Designing an antibody against a thioredoxin-like fold

The target is a thioredoxin-like fold domain-containing protein from a hydrothermal vent metagenome. Its binding site combines a strand, the loop that follows it and a neighbouring helix. The binder is an antibody Fv with a heavy chain (HC) and a light chain (LC). All structures and binding outcomes here are predicted by a model, not measured.

Target sequence: MRVNIQLILGKQTTQSQATQNIWQSTCDDMALSLQVASTENEDGQLLVETLALRTLPALVVDSRVIAVGHPDKISATKILQSLKEKN

Starting design: VH: EVQLVESGGGLVQPGGSLRLSCAASGFIFDFYYIHWVRQAPGKGLEWVASIHPLFDKTSYADSVKGRFTISADTSKNTAYLQMNSLRAEDTAVYYCARDPYYYGDFQLKDGPNNYYWGQGTLVTVSS VL: DIQMTQSPSSLSASVGDRVTITCRASQSIGSYLAWYQQKPGKAPKLLIYSATSLQSGVPSRFSGSRSGTDFTLTISSLQPEDFATYYCQQSYRGTLTFGQGTKVEIK

Numbering is sequential along each chain, not a standard antibody scheme. Binder residues carry a chain label, and unlabelled residues are the target's. At the outset, CDR-H3 runs along the strand from R64 to V68 and reaches the loop at H70 and P71, while CDR-H1 and CDR-H2 meet the helix between S75 and K86. This design is the first lead, and each candidate is made from and compared with the current lead.

The first candidate is HC D110S, which replaces a CDR-H3 aspartate that forms a salt bridge with R64. It underperforms in silico and is dropped. The model cannot place this variant reliably, but serine has no charge to pair with arginine, a likely cost.

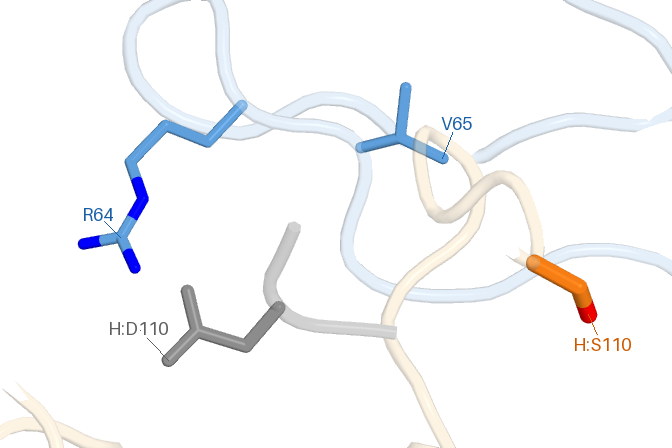
HC D110S overlaid on the earlier design's pose near R64 and V65, with the old side chain gray, the new one orange and target residues blue. The close-ups each come from a single predicted structure, whose polar contacts are dashed; the text follows the consensus of the predictions, so the two can differ.

Next door, HC K109Y changes a lysine that lies against V65 and V68 and makes a backbone hydrogen bond with I66. This candidate outperforms in silico and becomes the current lead. Tyrosine keeps the same contacts, and its broad, uncharged ring probably suits two greasy valines better than lysine does.

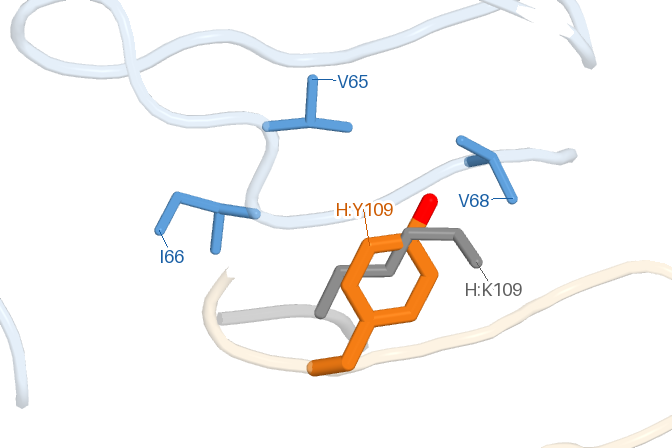
HC K109Y with target V65, I66 and V68.

HC D30N + I34F + P53D + Y103S comes next. Of the old residues, only HC D30 holds a steady contact, hydrogen bonding to S82 and pairing with K86. The set outperforms in silico, and all four mutations are carried forward. HC N30 keeps the hydrogen bond but loses the salt bridge, and the other three still make no lasting contact. Elsewhere, HC F31 gains I79 and HC D56 forms a salt bridge with K78. The loops may sit better against the helix, though no single mutation can take the credit.

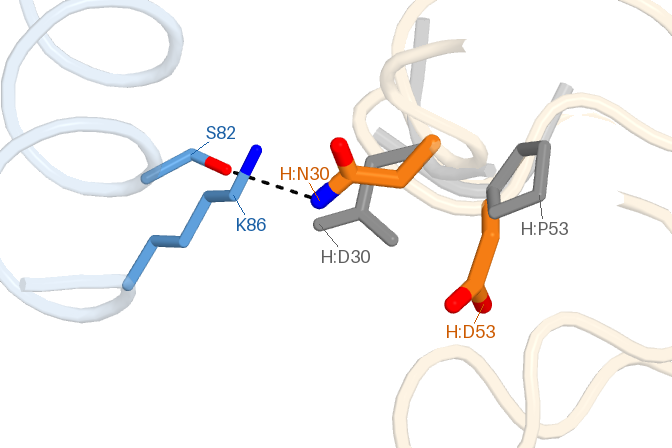
HC D30N and P53D with target S82 and K86.

HC F106T replaces a CDR-H3 ring that rests on A67, H70, P71 and I79. It underperforms badly in silico, with no dependable pose. Threonine is probably too short and polar to fill the space between the target's loop and helix.

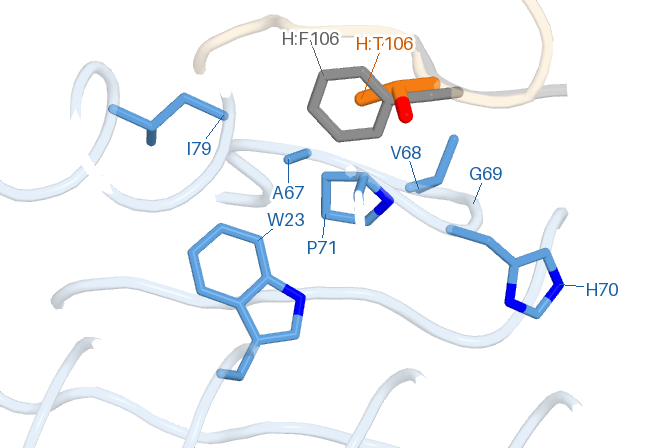
HC F106T among target A67, H70, P71 and I79.

The next candidate is HC I28Y + F106Y + L108I + Y109L. In the current lead, HC I28 grazes I66, L83 and K86, HC F106 bridges loop and helix, HC L108 covers I66 and I79, and HC Y109 covers the valines. The combination underperforms in silico by a wide margin. HC Y28 packs more firmly and HC L109 keeps its predecessor's contacts, but HC Y106 leaves A67 and I79 for G69 and a hydrogen bond to S75. HC I108 loses I66, and the K78 salt bridge disappears. Thinner coverage of the target's isoleucines may be the cost, though the blame cannot be divided.

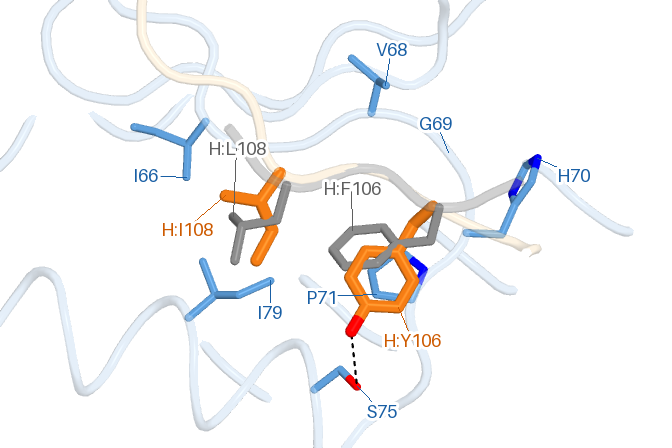
HC F106Y and L108I with target I66, H70, P71, S75 and I79.

HC F31R + G111S alters a CDR-H1 ring seated on I66, I79 and L83, along with a CDR-H3 glycine whose backbone bonds to V65. In silico, the pair heavily underperforms. Arginine only brushes I66, S82 and L83, serine loses the backbone bond, and HC N30 lets go of S82. Either a charge on a hydrophobic patch or a side chain where the loop needs glycine's flexibility could be responsible.

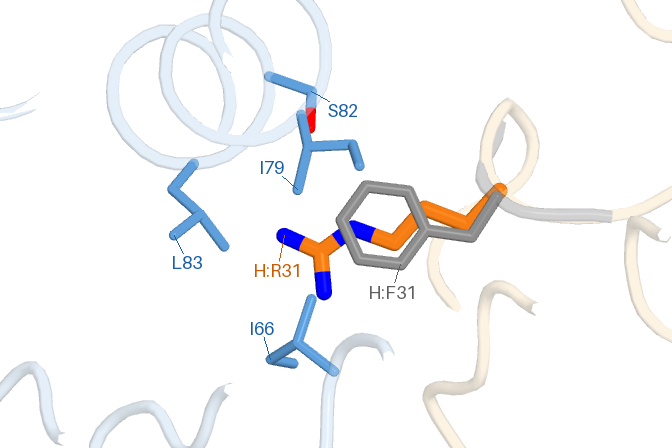
HC F31R with target I66, I79, S82 and L83.

HC P112E changes a CDR-H3 proline with no stable contact to the target. It outperforms in silico and takes over as the current lead. Glutamate makes no stable contact either, so the contacts do not explain the gain.

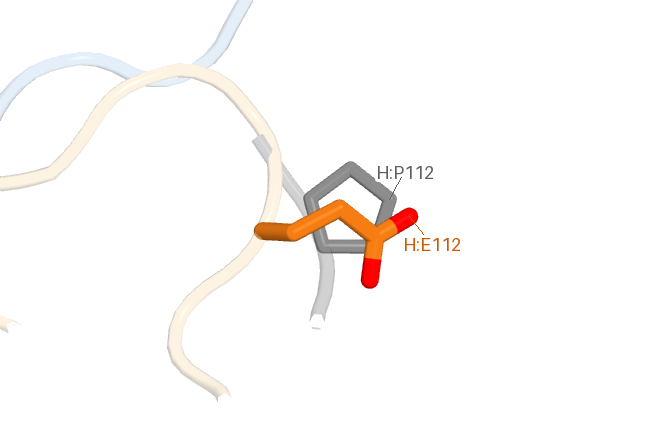
HC P112E, with no target residue close enough to draw.

HC F106P returns to the ring that lies on A67, H70, P71 and I79. The candidate underperforms severely in silico, and the model finds no convincing pose. Proline has little reach and constrains the backbone, so it likely leaves this space unfilled and may also distort the loop.

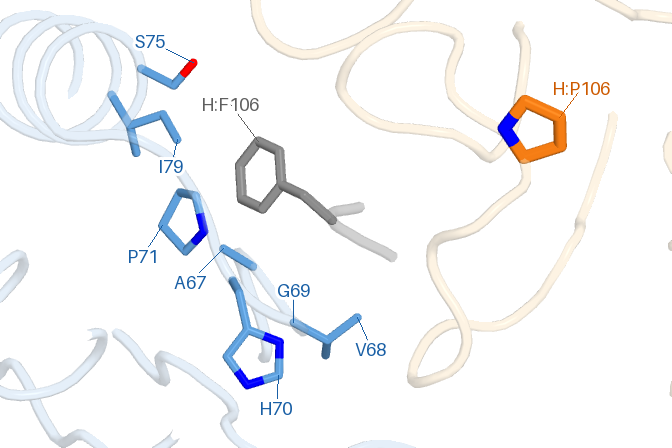
HC F106P overlaid on the earlier design's pose near target A67, H70, P71 and I79.

In HC Y33F + Y115N, neither tyrosine touches the target consistently. The pair outperforms in silico, and both mutations join the current lead. The new residues also stay clear of the interface, and HC F106 loses its contact with A67. The benefit may be indirect, since no new contact accounts for it.

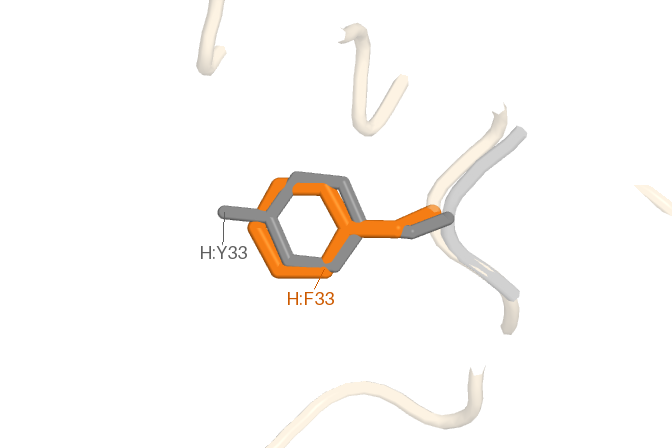
HC Y33F, with no target residue near enough to show.

HC F31L swaps the ring on I66, I79 and L83 for a smaller hydrophobic side chain. The result is a large underperformance in silico. Leucine reaches only I66, which suggests that being greasy is not enough here: the side chain must also span from strand to helix.

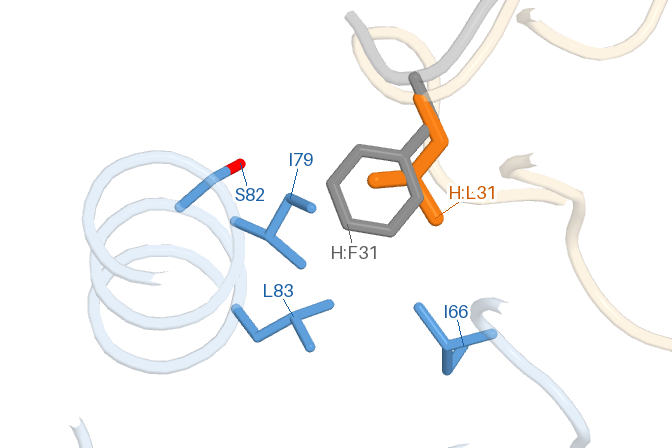
HC F31L with target I66, I79 and L83.

HC Y109E replaces a tyrosine that now packs against V65 and keeps its backbone bond to I66. It underperforms sharply in silico. Glutamate retains that bond and forms a salt bridge with R64, but V65 loses its cover and HC D110 loses its own hold on R64. The new acid seems merely to displace an existing partner while giving up hydrophobic packing.

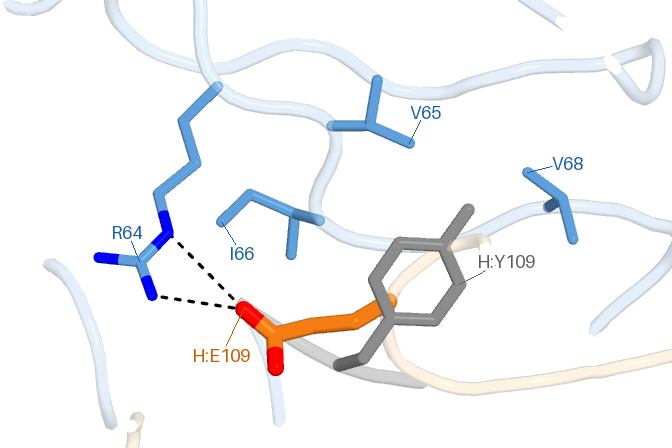
HC Y109E with target R64, V65, I66 and V68.

HC F106M changes the ring that currently contacts H70, P71 and I79. It performs about level with the current lead in silico and is not adopted. Methionine packs only against P71, while HC D105 switches to a backbone-to-backbone bond with H70. A long, flexible, nonpolar side chain can apparently stand in where threonine and proline cannot.

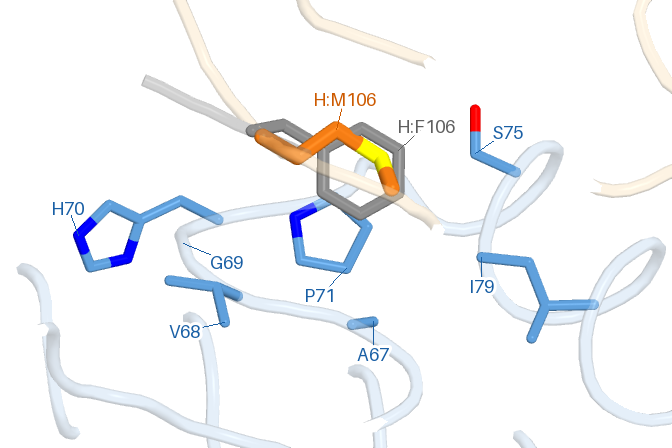
HC F106M among target H70, P71 and I79.

HC I28R replaces a CDR-H1 isoleucine that leans on K86. The outcome is essentially unchanged in silico, so the current lead stays. Arginine packs on L83 but brings its positive charge close to R64, and the two effects may cancel.

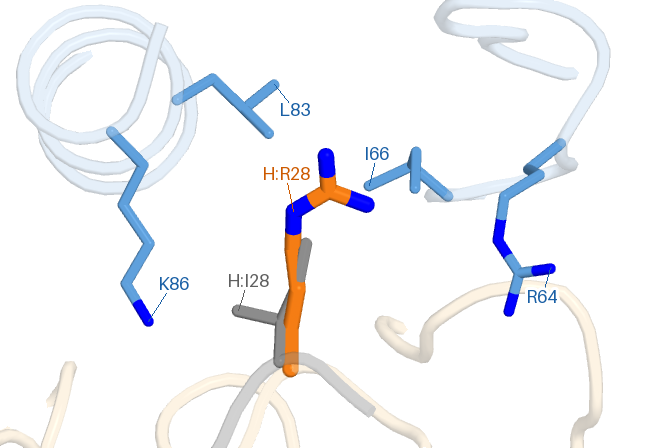
HC I28R with target R64, L83 and K86.

HC Y109G removes the side chain that covers V65. This candidate underperforms in silico. The backbone bond to I66 survives and HC E112 finds a salt bridge with R54, but the valine packing is gone and HC D110 releases R64. The ring may help position its neighbour as well as cover the strand.

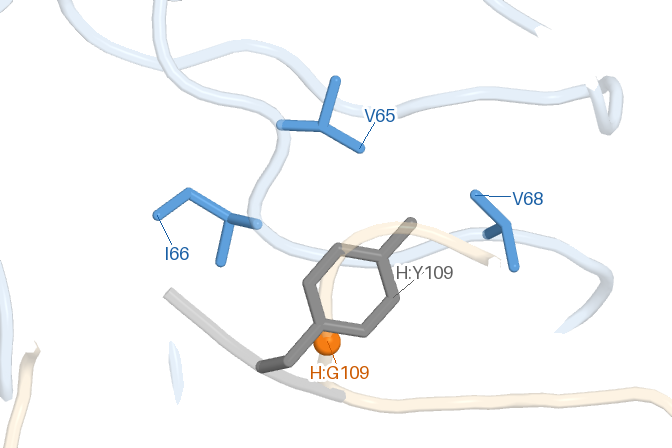
HC Y109G with target V65, I66 and V68.

HC N30D + Y109L changes the asparagine bonded to S82 and the tyrosine on V65. Together they underperform in silico. Aspartate keeps S82 and restores the K86 salt bridge, while leucine keeps the backbone bond but packs on V68 instead of V65. The effects cannot be separated, but the extra salt bridge is evidently not enough to improve this pair.

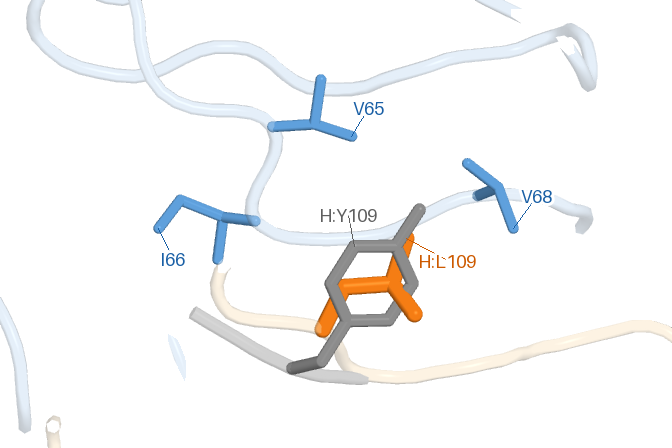
HC Y109L with target V65, I66 and V68.

HC D110N replaces the aspartate that holds R64 through both a salt bridge and a backbone hydrogen bond. It underperforms the current lead in silico. Asparagine keeps the hydrogen bond and adds packing on I66, but loses the salt bridge. Because the two side chains are so similar in shape, this points to the charge as what matters, in agreement with the serine result.

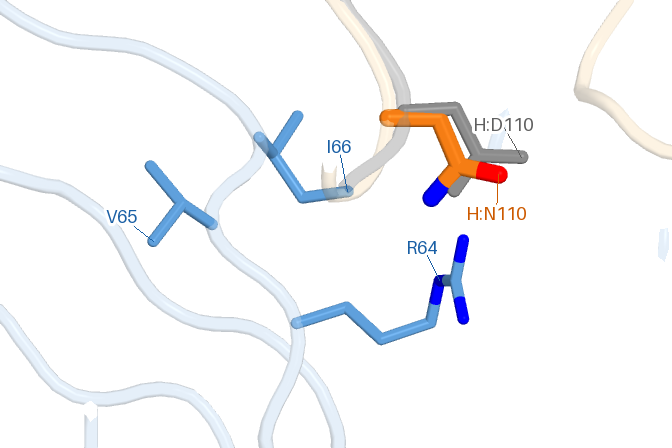
HC D110N with target R64, V65 and I66.

HC F31A + F55L + D105E + Y109N changes four contact residues. HC F31 sits on I66, I79 and L83, HC F55 on S75, K78 and I79, HC D105 bonds to the H70 backbone, and HC Y109 covers V65. The candidate underperforms drastically in silico and yields no trustworthy pose. Losing three aromatic rings at once probably strips away too much packing, although the individual effects are unknown.

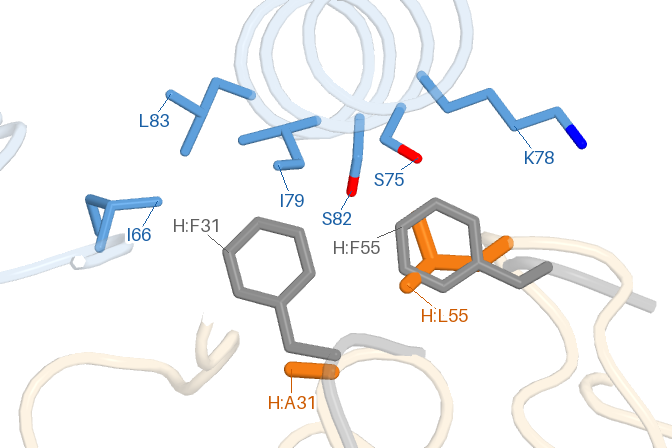
HC F55L and F31A with target I66, S75, K78, I79 and L83.

The best design overall is the lead established by HC Y33F + Y115N, carrying HC D30N + Y33F + I34F + P53D + Y103S + K109Y + P112E + Y115N with the LC unchanged. It far outperforms the starting design in silico, and its interface is predicted with confidence.

Final design: VH: EVQLVESGGGLVQPGGSLRLSCAASGFIFNFYFFHWVRQAPGKGLEWVASIHDLFDKTSYADSVKGRFTISADTSKNTAYLQMNSLRAEDTAVYYCARDPYYSGDFQLYDGENNNYWGQGTLVTVSS VL: DIQMTQSPSSLSASVGDRVTITCRASQSIGSYLAWYQQKPGKAPKLLIYSATSLQSGVPSRFSGSRSGTDFTLTISSLQPEDFATYYCQQSYRGTLTFGQGTKVEIK

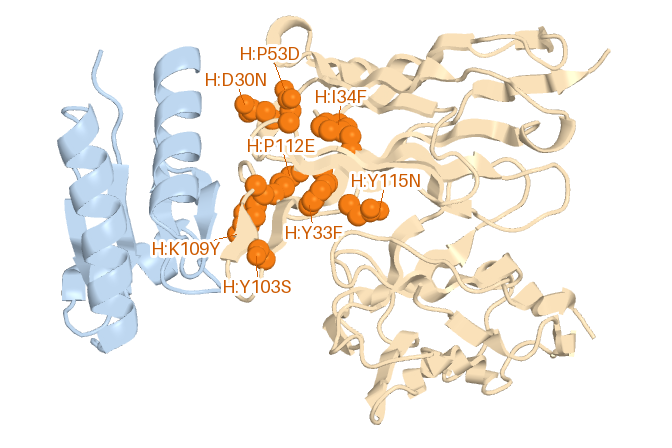
The whole final complex, with the target pale blue, the binder pale orange and side chains that differ from the start as orange spheres.

The predictions favor a binder that pairs its CDR-H3 backbone with the target's strand, through HC Q107, Y109 and G111, and covers the hydrophobic surface around I66, I79 and L83. That calls for phenylalanine at HC 31, a sizeable nonpolar residue such as phenylalanine or methionine at HC 106, and tyrosine at HC 109 over V65. HC L54, F55 and L108 complete the packing around I79, though none is tested alone. At the rim, the predictions favor a negative charge at HC 110 for R64, and the best design also pairs HC D56 with K78, HC N30 with S82 and HC D105 with H70.

They disfavor shrinking the aromatic anchors to short side chains, neutralizing HC D110, and trading hydrophobic cover for a salt bridge. Positions with no direct contact are worth exploring too, as some predicted gains arise there.